Editing a nanobody against a C-type lysozyme inhibitor domain protein

The target was a C-type lysozyme inhibitor domain-containing protein from Enterobacterales.

Target sequence: MRLWGGLVALLMLSPVQAQALSTFTLQCAGRSVMQVSLMGGGMITMAWSGQFYVGHEGGQRHLASGDAVRWFQLQNGDELWRDKARGRDFIAYAGSGRLTPCQAGAEQELKVQPLPRVPG

Starting nanobody, numbered sequentially along the chain: QVQLQESGGGLVQAGGSLRLSCAASAAIFRNSVMGWYRQAPGKERAAAAAASPNGDTTAADSVKGRFTISRDNAKNTVYLQMNSLKPEDTAVYYCAAETYDSTLILYWGQGTQVTVSS

Predicted starting complex, target first:
Amino acid sequence: MRLWGGLVALLMLSPVQAQALSTFTLQCAGRSVMQVSLMGGGMITMAWSGQFYVGHEGGQRHLASGDAVRWFQLQNGDELWRDKARGRDFIAYAGSGRLTPCQAGAEQELKVQPLPRVPG
Amino acid sequence: QVQLQESGGGLVQAGGSLRLSCAASAAIFRNSVMGWYRQAPGKERAAAAAASPNGDTTAADSVKGRFTISRDNAKNTVYLQMNSLKPEDTAVYYCAAETYDSTLILYWGQGTQVTVSS
Repeated sequence: MRLWGGLVALLMLSPVQAQALSTFTLQCAGRSVMQVSLMGGGMITMAWSGQFYVGHEGGQRHLASGDAVRWFQLQNGDELWRDKARGRDFIAYAGSGRLTPCQAGAEQELKVQPLPRVPG
Repeated sequence: QVQLQESGGGLVQAGGSLRLSCAASAAIFRNSVMGWYRQAPGKERAAAAAASPNGDTTAADSVKGRFTISRDNAKNTVYLQMNSLKPEDTAVYYCAAETYDSTLILYWGQGTQVTVSS
């Protein structure tokens, strides 16, 4: 009786993470603290000092180190580069051509409040 | 007093179109990112399209080119024009307001059903 020890490369596809609605603060040099929200469907919002912009996730990007990061394009021209695996976040301000390091706060579930029906 | 009320859902054949409307109270509308979220059977609720107070818009990759969000600030109303509908667009669609005034809150409407038959 021969035992076949097959090396099963378990390509565990990460489950397509059902993207929970989440929010976190982002502290970047040259801007007041921002509130960033991940809205599902690849959509993002960013708010600070009376500014409120929408954006979307694009294709994966690579840092100069070769590390893969998530990349978001904001409608004001800013870019958010997220290396969550290594706890690094960067902003590229519109027109700057540079990645500015940021400090991200803890990611929290975005609270959703259903609105009551209003009579009349 | 915050209100969001969706309308315009229904049953449509694949390839068809629908236009959703959401009337919002003035108290929330002018300073919120207004959006449409959807929850398909067995999936988590996710954003489909959003419009900022200044009129900038974005849409999820799965609906870009087919769905267009617009907002009418004079009527405190957002619209979602849905074209080239597919069975996978079947979901409850929620109007939503993301408001940031000292705290971040996402308000949802009651939802309207969109069903796309194959």

All structures and binding effects described here were computed rather than measured, and may be mistaken.

Trial 1. Asn31 to Trp changed a residue in the binder's CDR1 that only grazed target Phe52. Predicted binding was weaker, so the starting design remained the current lead. The tryptophan found no lasting partner on the target, suggesting that its large ring added bulk without burying useful surface.

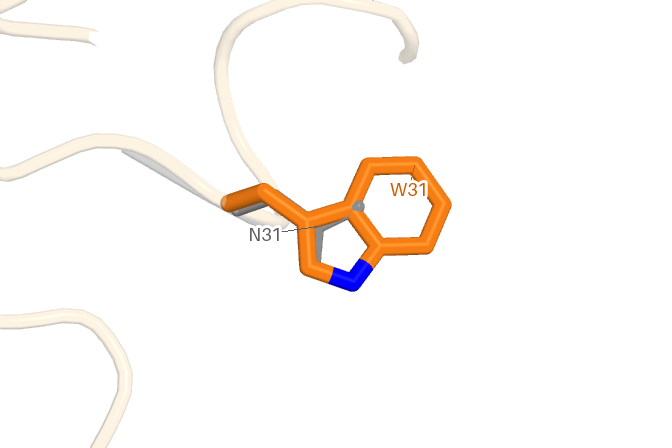
Asn31 to Trp, with the old side chain gray and the new one orange; target residues, blue in close-ups, are too distant to appear here. Only one of the repeated predictions is pictured each time, with dashes for its possible hydrogen bonds; the discussion ignores those that don't recur across predictions.

Trial 2. Asp56 to Asn in CDR2 was combined with Tyr100 to Arg in CDR3. Asp56 had rested against target Gln75, and Tyr100 against target Gln35, Ala47 and Phe52. The pair was predicted to be strongly deleterious. The variant could not be placed reliably on the target. Replacing an aromatic ring with a charge beside nonpolar residues was a plausible cause, but neither edit was tested alone.

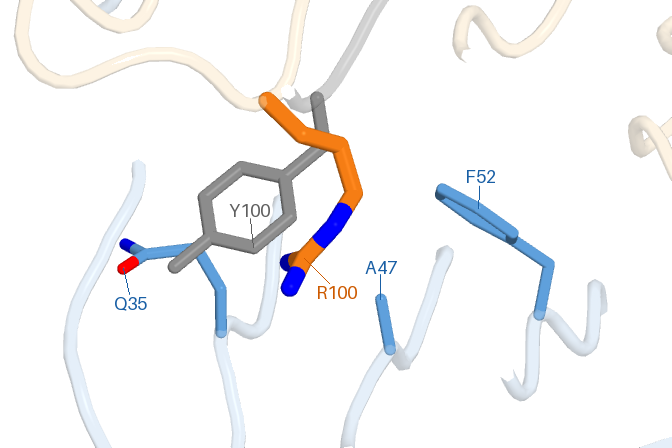
Tyr100 to Arg, with target Gln35, Ala47 and Phe52.

Trial 3. Ser52 to His altered a CDR2 residue in light contact with target Phe52 and Val54. Predicted binding was much weaker than for the current lead. No dependable bound arrangement emerged, perhaps because an imidazole ring needed more room than the serine had occupied.

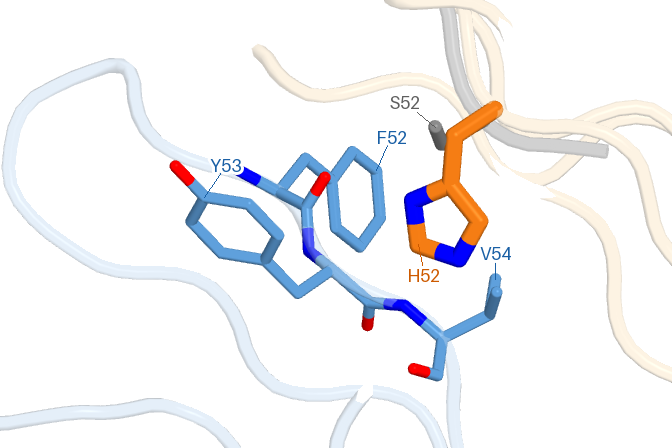
Ser52 to His, superimposed on the earlier design's pose, with target Phe52, Tyr53 and Val54.

Trial 4. Glu98 to Ala and Tyr107 to Leu were made together in CDR3. Glu98 had hydrogen-bonded to target Ser37 and Thr45 and touched Met39 and Phe52, while binder Tyr107 lay against target Gln113 and Leu115. The combination was predicted to be deleterious. Its position on the target was uncertain. Both side chains had shrunk, so either might have lost useful packing.

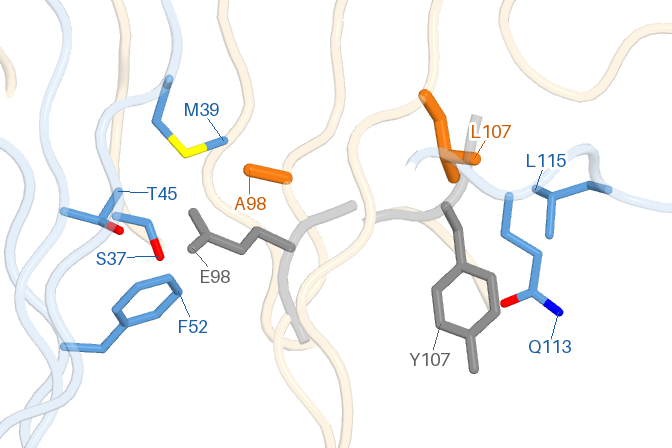
Glu98 to Ala and Tyr107 to Leu, with target Ser37, Met39, Thr45, Phe52, Gln113 and Leu115.

Trial 5. Leu106 to Glu replaced a CDR3 residue that nestled against target Leu110 and Val112 and shared backbone hydrogen bonds with Lys111 and Gln113. The result was far weaker predicted binding. Although no reliable complex was obtained, the likely cost was placing a carboxylate against hydrophobic side chains.

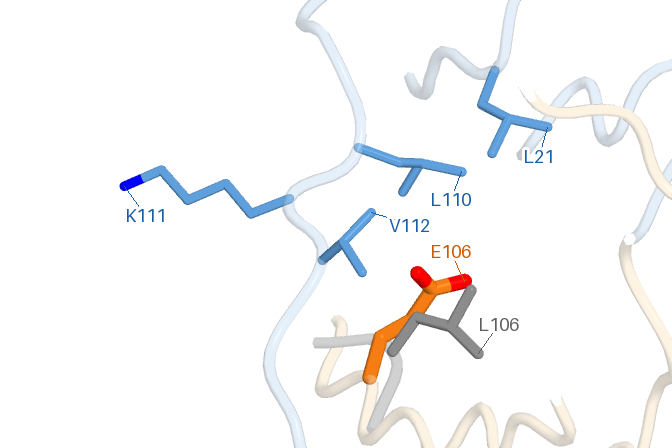
Leu106 to Glu, with target Leu21, Leu110, Lys111 and Val112.

Trial 6. Glu98 to Leu changed the CDR3 glutamate that hydrogen-bonded to target Ser37 and Thr45 beside Met39 and Phe52. Predicted binding was much stronger, and the variant became the current lead. The leucine packed against target Met39, Thr45 and Leu110. Some packing was lost elsewhere, but binder Ser52 and Asn54 gained hydrogen bonds to the backbone of target Phe52, as did binder Asp56 to that of target Val54. The glutamate's hydrogen bonds had probably not repaid the cost of burying its charge, and leucine may also have let CDR2 settle more favorably.

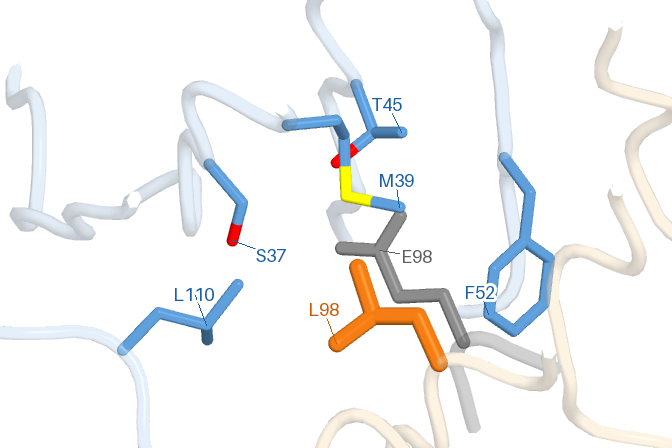
Glu98 to Leu, with target Ser37, Met39, Thr45, Phe52 and Leu110.

Trial 7. Ser52 to His in CDR2 was paired with Tyr100 to His in CDR3. In the current lead, Ser52 hydrogen-bonded to the backbone of target Phe52, while binder Tyr100 hydrogen-bonded to target Thr45 and touched Ala47 and Phe52. The edits were predicted to be strongly deleterious. The binding geometry was unresolved. Histidine at 52 had been unfavorable alone and might have accounted for the loss, leaving the effect at 100 unknown.

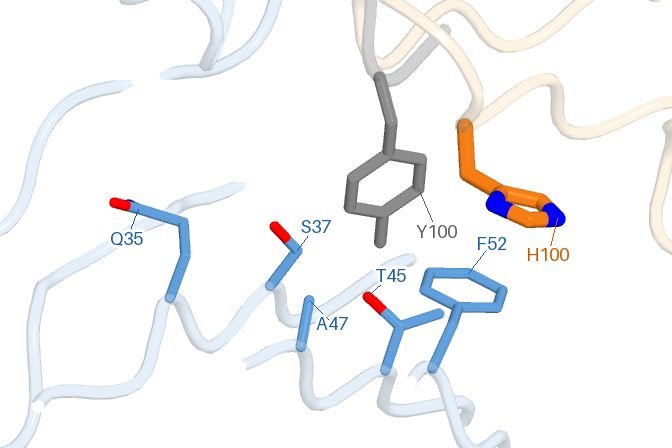
Tyr100 to His, with target Gln35, Ser37, Thr45, Ala47 and Phe52.

Trial 8. Ser52 to Thr added a methyl group to the CDR2 serine that touched target Phe52 and bonded to its backbone. Predicted binding was weaker. Threonine contacted target Phe52, Tyr53 and Val54, but the hydrogen bond was gone. Together with the histidine result, this suggested a tight site where a small, well-oriented hydroxyl mattered more than extra contact.

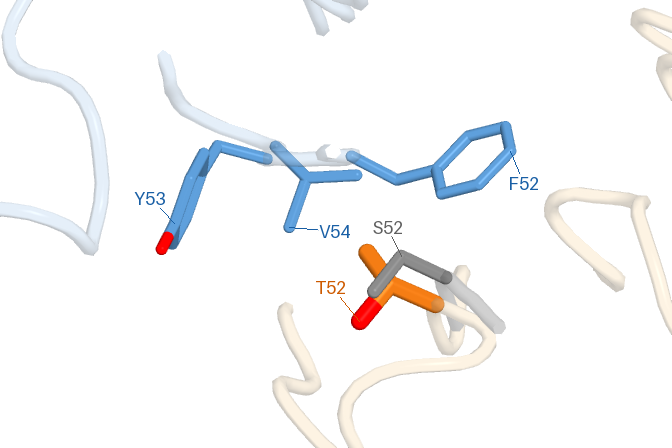
Ser52 to Thr, with target Phe52, Tyr53 and Val54.

Trial 9. Tyr100 to Lys and Leu106 to Tyr both fell in CDR3. The tyrosine had engaged target Thr45, Ala47 and Phe52, and the leucine the target stretch from Leu110 to Gln113. Together the edits were predicted to be deleterious. Lys100 retained only target Phe52. Tyr106 additionally reached target Leu21 and Met39 but lost the backbone hydrogen bond to Lys111. Either the missing ring at 100 or the disturbed backbone pairing at 106 could have been responsible.

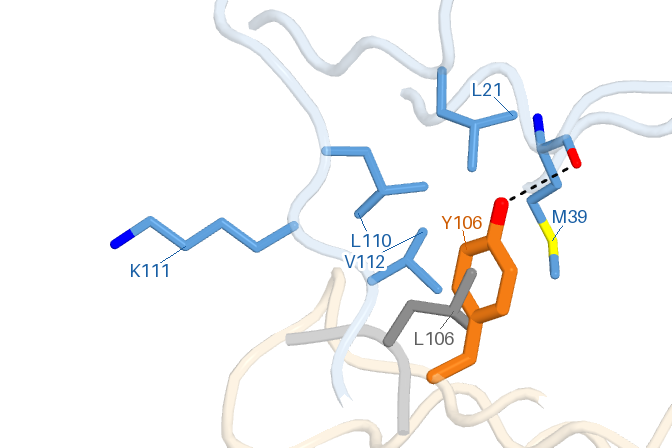
Leu106 to Tyr, with target Leu21, Met39, Leu110, Lys111 and Val112.

Trial 10. Pro53 to Ser in CDR2 accompanied Tyr107 to Val in CDR3. The proline had leaned on target Phe52, and the tyrosine on target Gln113 and Leu115. Predicted binding became far weaker. Serine scarcely reached Phe52, valine kept only Leu115, and binder Asp56 lost its hydrogen bond to target Val54. Reduced packing at either site, or a looser CDR2, may have been the cause.

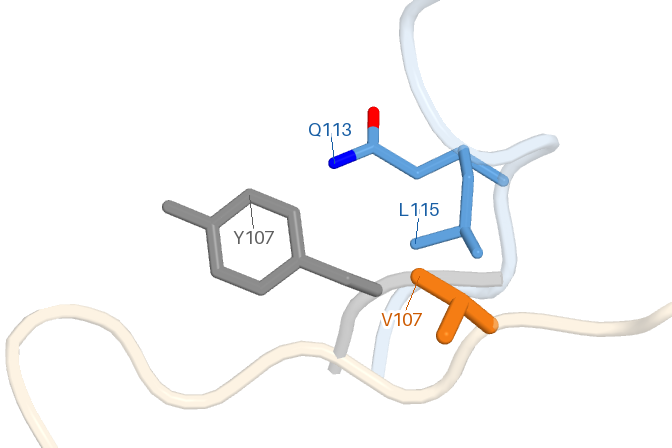
Tyr107 to Val, with target Gln113 and Leu115.

Trial 11. Thr57 to Ser in CDR2 was combined with Leu104 to Pro in CDR3. The backbone of Thr57 had hydrogen-bonded to target Gln75, and binder Leu104 had touched target Thr23, Gln35 and Leu110. The pair was predicted to be beneficial, and both edits entered the current lead. Ser57 kept the hydrogen bond, Pro104 still met target Thr23 and Gln35, and binder Tyr37 regained contact with target Met39. Proline may have stiffened the loop in a suitable shape, although its contribution was not isolated.

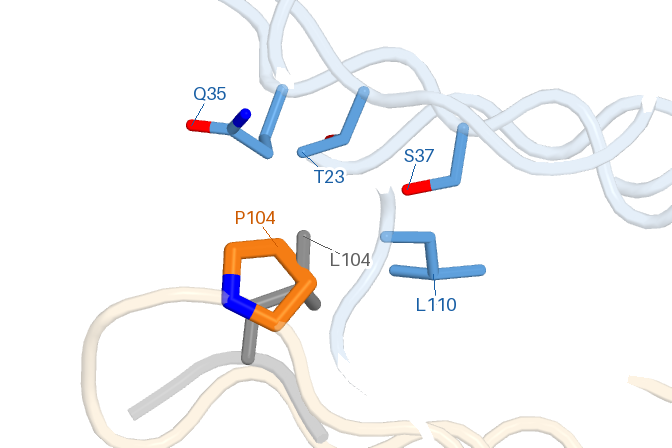
Leu104 to Pro, with target Thr23, Gln35, Ser37 and Leu110.

Trial 12. Asn54 to Phe replaced a CDR2 amide that hydrogen-bonded to the backbone of target Phe52. This edit was predicted to be deleterious. The new ring lay against Phe52, but the hydrogen bonds from binder positions 54 and 52 both disappeared. Aromatic packing apparently could not make up for those polar links.

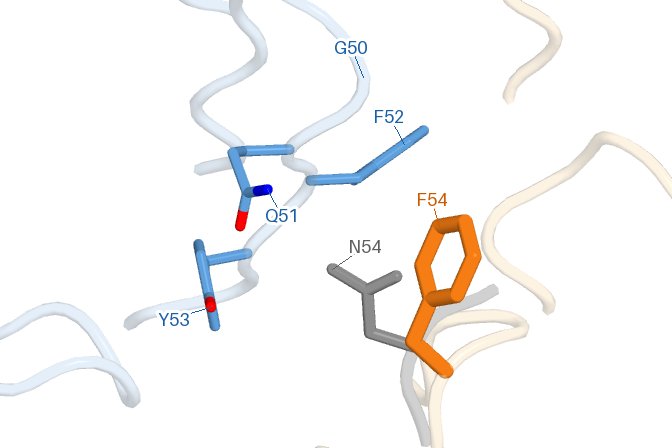
Asn54 to Phe, with target Gly50, Gln51, Phe52 and Tyr53.

Trial 13. Val33 to Tyr enlarged a CDR1 residue that sat against target Met39, Thr45 and Val54. Predicted binding was much weaker. Tyrosine kept those partners and added target Phe52, while binder Asp56 lost its hydrogen bond to target Val54 and its contact with Gln75. The larger ring may have pushed the neighboring CDR2 out of position.

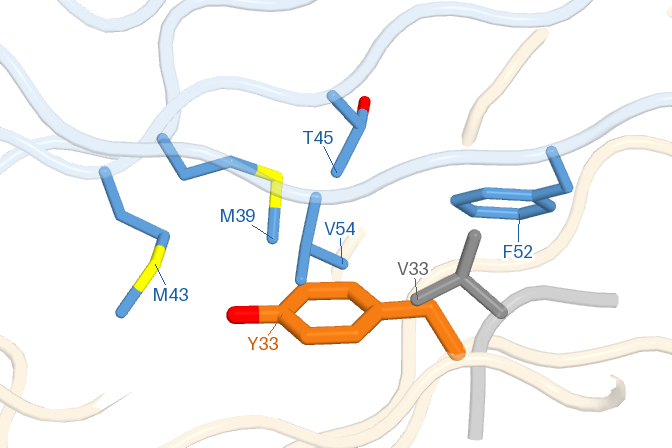
Val33 to Tyr, with target Met39, Met43, Thr45, Phe52 and Val54.

Trial 14. Asp101 to Gly removed a CDR3 side chain that had no persistent contact with the target. Predicted binding was stronger, and the edit was carried forward. Glycine made no lasting contact either, and binder Tyr37 lost its packing against target Met39, so the contacts did not explain the gain. Greater backbone freedom or removal of the charge might have helped.

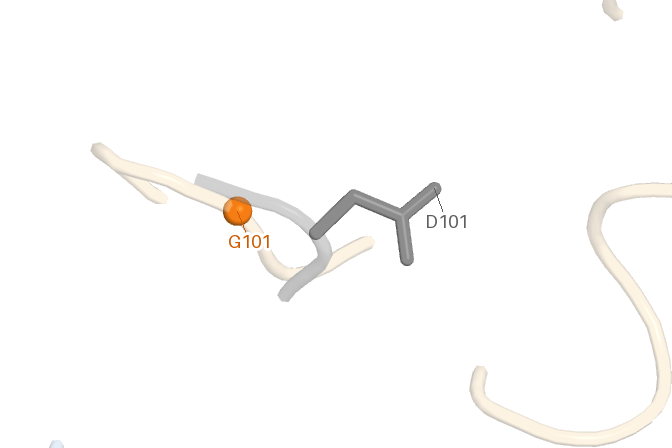
Asp101 to Gly, with no target residue near enough to be shown.

Trial 15. Asp56 to Phe in CDR2 came with Ile105 to Trp in CDR3. The aspartate had touched target Tyr53 and Gln75 and hydrogen-bonded to the backbone of Val54; the isoleucine had only brushed target Lys111 and Gln113. The combination was predicted to be strongly deleterious. Trp105 spread across target Lys111, Val112 and Gln113, while binder Phe56 kept the aspartate's packing partners without its hydrogen bond. Losing that bond was a plausible cause, though the tryptophan could also have contributed.

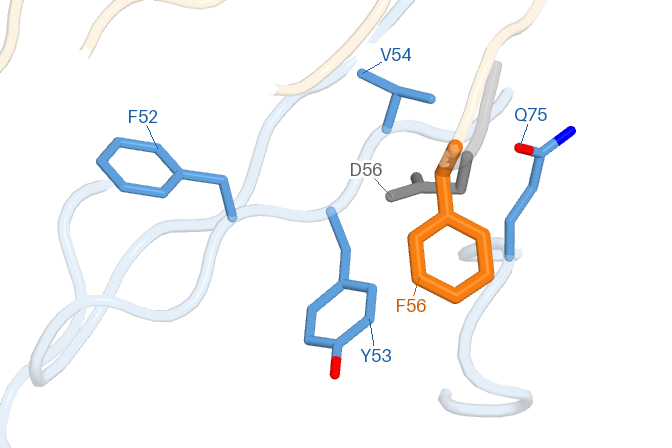
Asp56 to Phe, with target Phe52, Tyr53, Val54 and Gln75.

Trial 16. Ser57 to Thr, a reversion, was joined by Thr58 to Val in CDR2. Ser57 had bonded through its backbone to target Gln75, and binder Thr58 had rested on target Met43 and Val54. The edits were predicted to be beneficial and passed into the current lead. Thr57 preserved the hydrogen bond, and Val58 touched target Met43, Val54 and Gly55. Exchanging a hydroxyl for a methyl at 58 probably suited this nonpolar patch, but the two effects could not be separated.

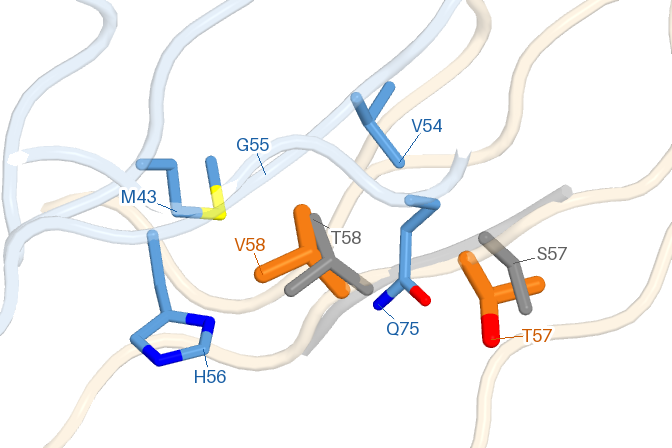
Thr58 to Val and Ser57 to Thr, with target Met43, Val54, Gly55, His56 and Gln75.

Trial 17. Val33 to Tyr was applied to the current lead, in which this CDR1 valine touched only target Thr45. Much weaker predicted binding followed. Tyrosine again contacted target Met39, Thr45, Phe52 and Val54. Binder Gln1 and Gln3 lost hydrogen bonds to target Val118 and Pro116, although binder Gln5 gained one to Val118. As in trial 13, bulk at 33 seemed to shift contacts elsewhere.

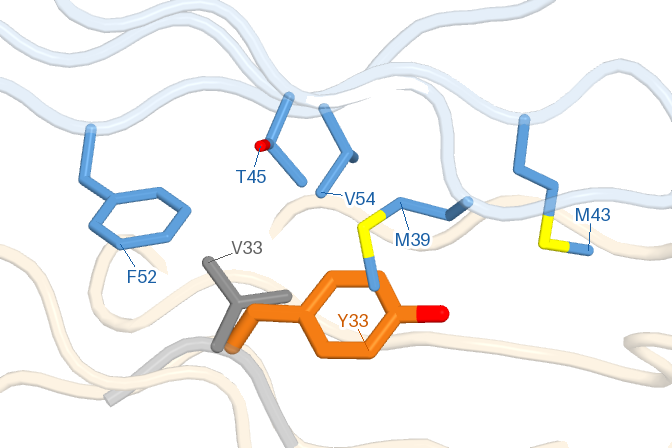
Val33 to Tyr, shown among target Met39, Met43, Thr45, Phe52 and Val54.

The best design overall came from trial 16 and carried Thr58 to Val, Glu98 to Leu, Asp101 to Gly and Leu104 to Pro. Its predicted binding was much stronger than that of the starting nanobody, and its interface was modelled with confidence.

Final sequence: QVQLQESGGGLVQAGGSLRLSCAASAAIFRNSVMGWYRQAPGKERAAAAAASPNGDTVAADSVKGRFTISRDNAKNTVYLQMNSLKPEDTAVYYCAALTYGSTPILYWGQGTQVTVSS

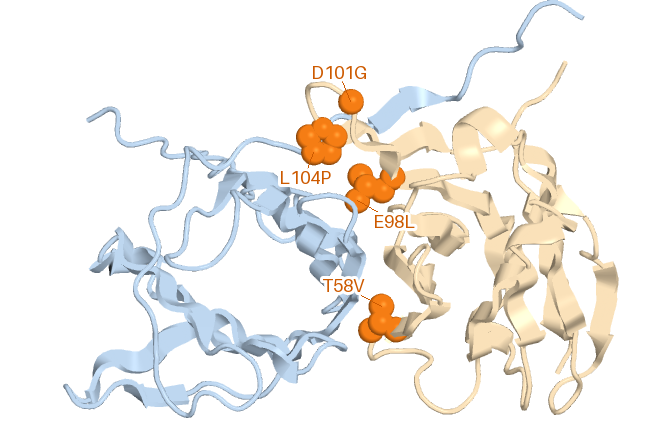
The final complex, with the target pale blue, the binder pale orange and side chains that differ from the start as orange spheres.

The predictions favored a binder with moderately sized nonpolar side chains on the target's hydrophobic surfaces: above all Leu98 against target Met39 and Leu110, and also Leu106 against target Leu110 and Val112. Binder Leu106 and Trp108 paired their backbones with target Lys111, Gln113 and Leu115. In CDR2, the predictions favored the small polar Ser52, Asn54 and probably Asp56, hydrogen-bonded to the backbone of target Phe52 and Val54. Binder Gly101 was preferred without any steady contact, while support for Val58, Pro104 and the rings of Tyr100 and Tyr107 came only from paired edits. The changes to avoid were added bulk at binder positions 31, 33 and 52, an acidic side chain at 98 or 106, and aromatic rings in place of CDR2's hydrogen-bonding groups.